# Substitutions in an antibody Fv against a bacterial DUF4240 domain-containing protein

Target sequence: MDEATFWYLLAQAIELTEEKLEQKQVAEFQDLELANLKKLLSKLGEDELVGFQEIVDYLMDQAYTWPLWGAGYLIRGGLSDDEFTYFRAGLIMRGKEVYEGALSEPDSLADVPEILPCEDFLYLACETYEERSGDGAIYERYRETINLEPAGEPFDEDDETHLRETYPRLWDLYSQE

Starting Fv: VH: EVQLVESGGGLVQPGGSLRLSCAASGFKLKRYKIHWVRQAPGKGLEWVASIYSIFKRKSYADSVKGRFTISADTSKNTAYLQMNSLRAEDTAVYYCARQQNRPFQYWGQGTLVTVSS VL: DIQMTQSPSSLSASVGDRVTITCRASQSIYYFLAWYQQKPGKAPKLLIYSASRSASGVPSRFSGSRSGTDFTLTISSLQPEDFATYYCQQHRNGAFTFGQGTKVEIK

H: and L: mark the binder's heavy and light chains, and target residues have no prefix. Numbering is sequential along each chain.

The site mixed acidic and aromatic surfaces. The heavy chain faced Trp66, Trp69, Gly78 through Glu83, and the acidic loop around Glu157, while the light chain covered Tyr123 and Tyr139. All structures and binding effects were computed, not measured.

## L:Tyr31His

In CDR-L1, L:Tyr31 lay against Tyr139, Tyr142 and Glu144 and hydrogen-bonded to Tyr142. Histidine underperformed in silico and was dropped. No reliable pose emerged to explain why.

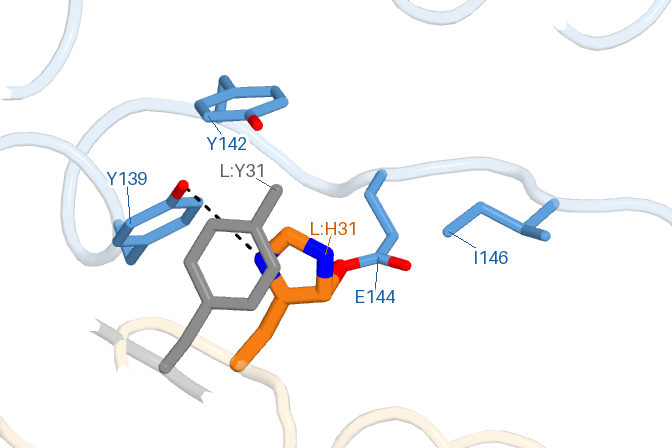
L:Tyr31His near Tyr139, Tyr142 and Glu144, with the old side chain gray, the new one orange and target residues blue. Dashes in these pictures mark polar contacts in a single prediction; the description keeps to bonds found in a majority of the models.

## H:Phe55His

H:Phe55 in CDR-H2 rested on Arg76, Gly77 and Gly78. The substitution was predicted to improve binding and entered the parent sequence. Histidine still touched Gly78 and hydrogen-bonded to the Gly77 backbone, suggesting that a polar ring suited this exposed main chain.

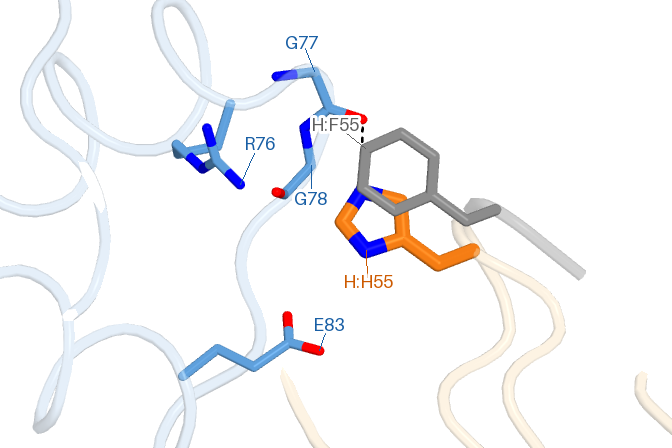
H:Phe55His beside Arg76, Gly77 and Gly78.

## H:Tyr52Glu and H:Ile54Leu

H:Tyr52 covered Gly78 through Ser80, bonding to that loop's backbone, while H:Ile54 only grazed the target. The pair was predicted to stabilize the complex greatly and was kept.

H:Leu54 packed against Gly78 and Leu79, H:Glu52 met Ser80, and H:His55 bonded to Glu83. These gains may have outweighed placing glutamate near the like-charged Glu83, though neither substitution was tested alone.

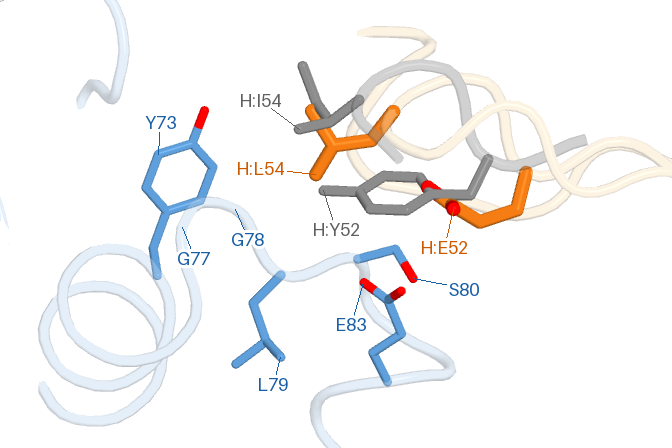
H:Tyr52Glu and H:Ile54Leu with Gly78, Leu79, Ser80 and Glu83.

## H:Lys30Gln, H:Tyr106Trp, L:Tyr30Glu and L:Ala55Tyr

H:Lys30 formed a salt bridge with Asp158, H:Tyr106 bonded to Glu149, and L:Tyr30 touched Tyr123, Cys126 and Glu127. L:Ala55 had no stable contact. This mutant was predicted to be damaging and was discarded.

H:Gln30 bonded to Glu157 and L:Tyr55 reached Leu148, but H:Trp106 and L:Glu30 largely disengaged. The lost packing and polar contacts probably outweighed the additions.

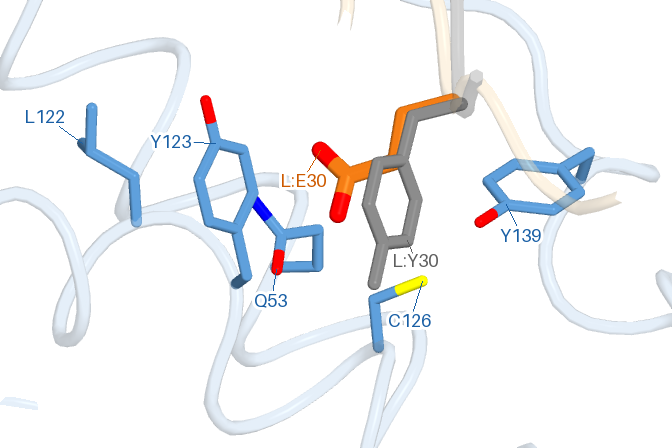
L:Tyr30Glu near Tyr123, Cys126 and Tyr139, with the old binder overlaid on the new pose.

## L:Ser28Trp, L:Tyr30Asp and L:Tyr31Asn

L:Ser28 brushed Glu130, L:Tyr30 lay along the Tyr123 helix, and L:Tyr31 contacted Asp57 and Tyr139. Predicted binding was severely impaired, so the parent sequence stayed.

In a shifted pose, L:Trp28 and L:Asp30 met Tyr139 and L:Asn31 bonded to Glu144, while some heavy-chain contacts disappeared. Small polar residues apparently could not replace the tyrosines' broad surfaces.

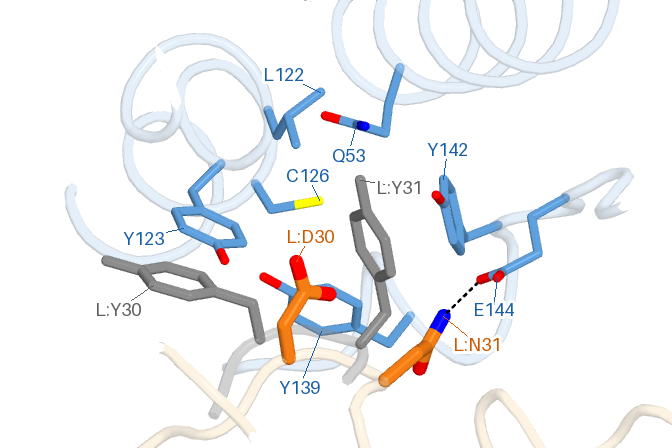
L:Tyr30Asp and L:Tyr31Asn among Tyr123, Tyr139 and Glu144.

## H:Gln100His, L:Tyr31Phe and L:Ser52Ala

H:Gln100 in CDR-H3 bonded to Tyr64 and the Leu148 backbone. L:Tyr31 bonded to Asp57, and L:Ser52 in CDR-L2 skimmed Tyr142 and Arg143. The mutant outperformed the parent sequence in silico and replaced it.

The pose moved: H:His100 packed against Tyr64 and bonded to Asp81, L:Phe31 met Tyr123 and Cys126, and L:Ala52 touched Tyr139. Shedding the light-chain hydroxyls may have favored nonpolar packing, but the individual contributions were unresolved.

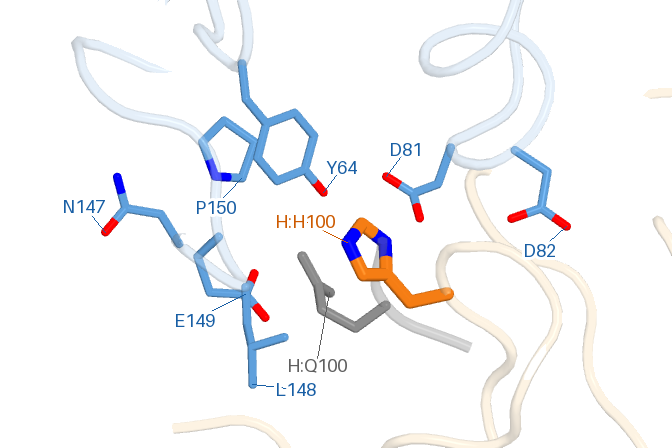
H:Gln100His with Tyr64, Asp81 and Leu148.

## H:Tyr106Trp and L:Ala52Ser

H:Tyr106 hydrogen-bonded to Glu149, and L:Ala52 sat against Tyr139. Changing both was predicted to destabilize the complex strongly, and neither change was kept. Tryptophan scarcely reached Glu149 and serine had no lasting contact, so either loss could have been responsible.

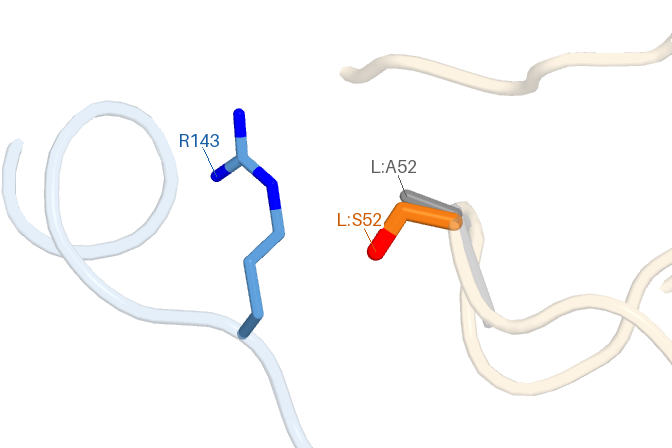
L:Ala52Ser near Arg143, with the old binder overlaid on the new pose.

## H:Arg31Leu, H:His55Asn, H:Gln99Arg and H:His100Tyr

H:Arg31 in CDR-H1 lay on Trp66 and Trp69 and paired with Glu157. H:His55, H:Gln99 and H:His100 bonded to Glu83, Asp82 and Asp81, respectively. The combination underperformed badly in silico and was set aside.

H:Leu31 added Tyr73 packing, H:Asn55 still bonded to Glu83, and H:Arg99 formed a salt bridge with Asp82. However, H:Tyr100 lacked the Asp81 bond and H:Asn101 lost its bond to Thr85, suggesting a disturbed CDR-H3 network.

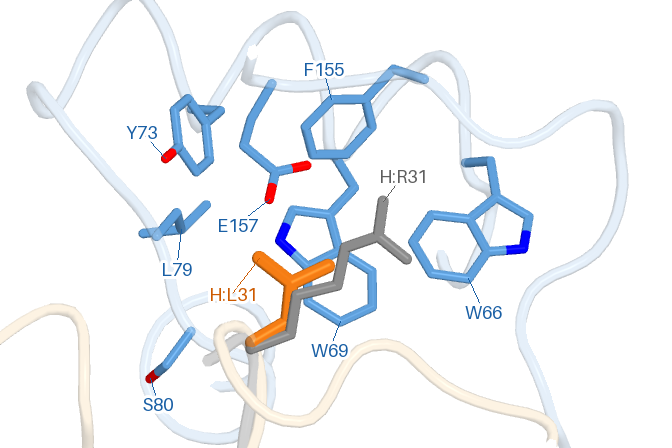
H:Arg31Leu with Trp66, Trp69, Tyr73 and Glu157.

## H:Gln99Lys, H:Asn101Asp and H:Pro103Met

H:Gln99 bonded to Asp82, H:Asn101 bonded to Asp82 and Thr85, and H:Pro103 had no regular partner. These substitutions were predicted to be highly damaging and were dropped.

H:Lys99 paired with Asp82, but H:Asp101 and H:Met103 made only marginal contact. The new carboxylate was probably repelled by Asp81 and Asp82, and removing proline may have loosened the loop.

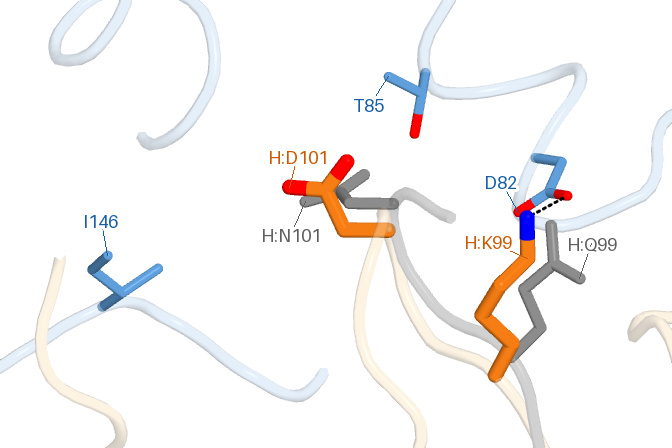
H:Asn101Asp and H:Gln99Lys near Asp82 and Thr85.

## H:Glu52Arg, H:Arg98Val, L:Phe31Tyr and L:Arg53Asn

H:Glu52 bonded to Ser80, and L:Phe31 touched Tyr123 and Cys126. Salt bridges linked H:Arg98 to Glu149 and L:Arg53 to Asp57 and Glu144. The mutant was predicted to impair binding sharply and was not retained. Its pose was uncertain, so the loss of those bridges remained only a plausible explanation.

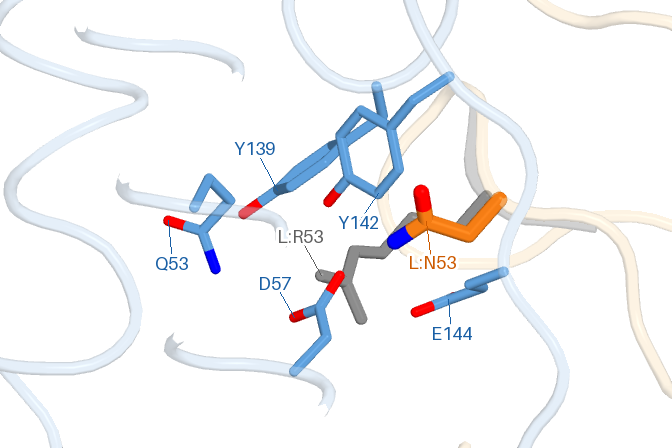
L:Arg53Asn near Asp57, Tyr139 and Glu144, with the mutant overlaid on the earlier pose.

## H:Arg31Leu, H:Gln105Pro, L:Ala55Leu and L:Ala95Arg

H:Arg31 spanned Trp66, Trp69 and Glu157, H:Gln105 touched Leu148, and neither alanine had a steady partner. Predicted to be advantageous, this mutant became the parent sequence.

H:Leu31 nestled against Trp66, Trp69 and Tyr73, keeping the backbone bond to Asp81. H:Pro105 and L:Leu55 gathered around Leu148 with H:His100 and H:Tyr106, while L:Arg95 stayed unengaged. Added hydrophobic packing likely helped, although H:Leu31 had also appeared in a losing combination and could not be credited alone.

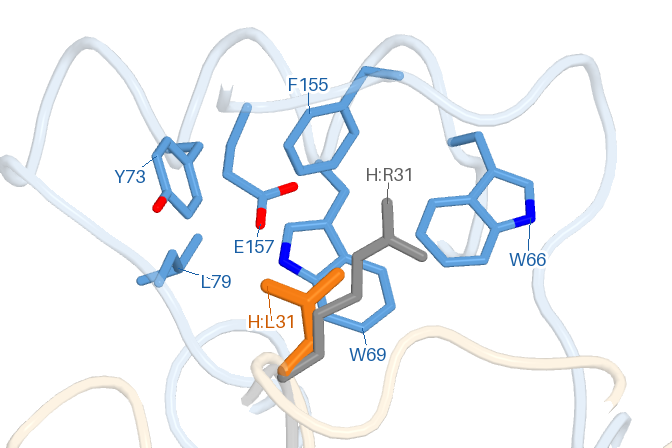
H:Arg31Leu beside Trp66, Trp69 and Tyr73.

## H:His55Asn, H:Gln99Lys, H:His100Tyr and L:Tyr30Ser

The original heavy-chain residues bonded to Glu83, Asp82 and Asp81, and L:Tyr30 held Glu127. Their replacement was predicted to destabilize the complex, leaving the parent sequence unchanged.

H:Asn55 kept the Glu83 bond and H:Lys99 paired with Asp82, but L:Ser30 lost contact. The bonds from H:100 to Asp81 and H:101 to Thr85 vanished again, and the new salt bridge apparently could not compensate.

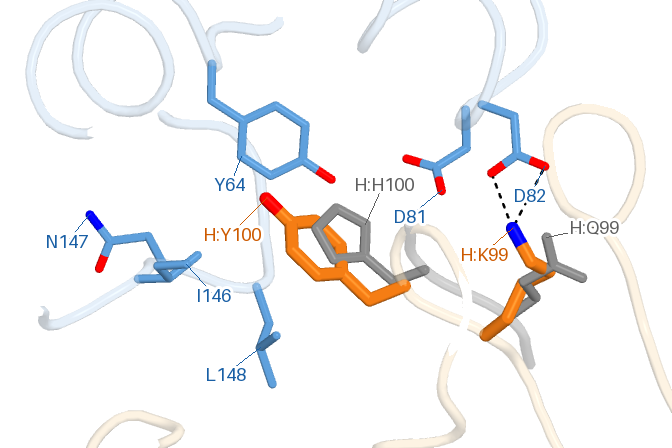
H:His100Tyr and H:Gln99Lys with Tyr64, Asp81, Asp82 and Leu148.

## H:Lys28Arg, L:Phe32Met and L:Ser56Thr

H:Lys28 paired with Asp156 and Glu157, L:Phe32 leaned on Tyr123, and L:Ser56 grazed Thr145 and Ile146. The set was predicted to be tolerated, with no clear gain, and was not adopted.

H:Arg28 traded Asp156 for the Phe155 backbone, L:Met32 still met Tyr123, and L:Thr56 engaged Thr145 and Ile146. Conserved charge and hydrophobicity probably explained the similar result.

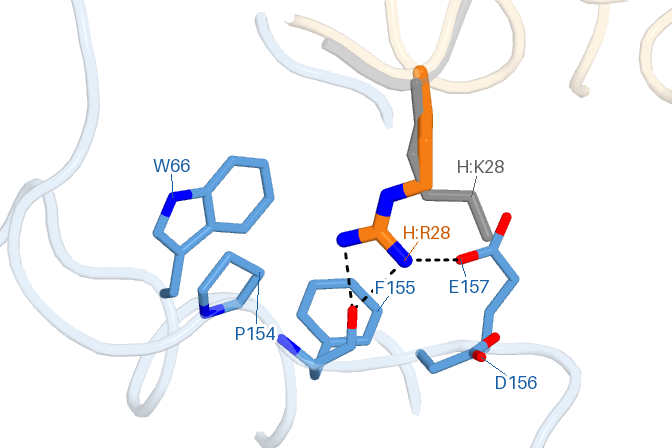
H:Lys28Arg near Phe155, Asp156 and Glu157.

## L:Ser50Trp

L:Ser50 in CDR-L2 touched Tyr139. Tryptophan performed about equally in silico, so serine stayed. The indole reached Tyr123 as well, suggesting room for bulk but little reward for it.

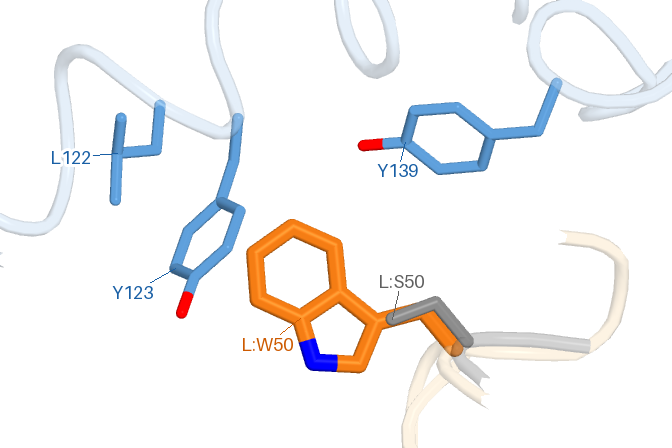
L:Ser50Trp with Tyr123 and Tyr139.

## The best design and what the predictions favored

Best sequence: VH: EVQLVESGGGLVQPGGSLRLSCAASGFKLKLYKIHWVRQAPGKGLEWVASIESLHKRKSYADSVKGRFTISADTSKNTAYLQMNSLRAEDTAVYYCARQHNRPFPYWGQGTLVTVSS VL: DIQMTQSPSSLSASVGDRVTITCRASQSIYFFLAWYQQKPGKAPKLLIYSAARSLSGVPSRFSGSRSGTDFTLTISSLQPEDFATYYCQQHRNGRFTFGQGTKVEIK

This Fv carried H:Arg31Leu, H:Tyr52Glu, H:Ile54Leu, H:Phe55His, H:Gln100His, H:Gln105Pro, L:Tyr31Phe, L:Ser52Ala, L:Ala55Leu and L:Ala95Arg. It far outperformed the start in silico, with a confidently predicted interface.

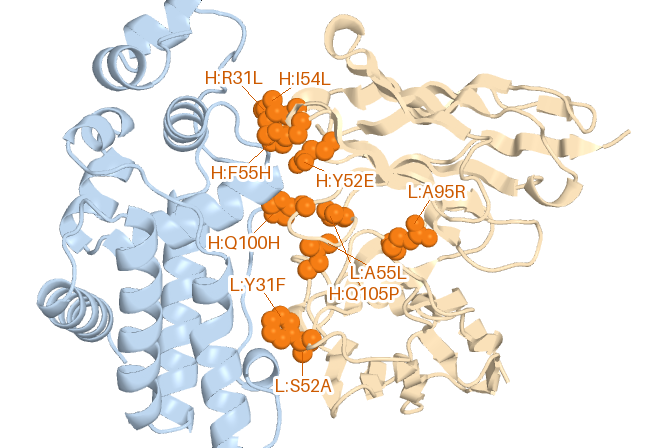
The final complex, with the target pale blue, the binder pale orange and substituted side chains as orange spheres.

The predictions favored nonpolar side chains on the target's hydrophobic patches: leucines at H:31 and H:54 near Tyr73, H:Pro105 and L:Leu55 around Leu148, and L:Phe31 and L:Ala52 on the Tyr123 and Tyr139 surface. Along Asp81 to Thr85, they favored hydrogen bonds from H:His55, H:Gln99, H:His100 and H:Asn101. Basic residues at H:28, H:30, H:98 and L:53 matched the outlying carboxylates.

Most of this evidence came from combined substitutions. With that caveat, the predictions argued against losing the tyrosines at H:106 and L:30, or placing histidine or asparagine at L:31, tyrosine at H:100 or aspartate at H:101. Every mutant with a positive charge at H:99 also underperformed, despite its modelled salt bridge to this acidic target.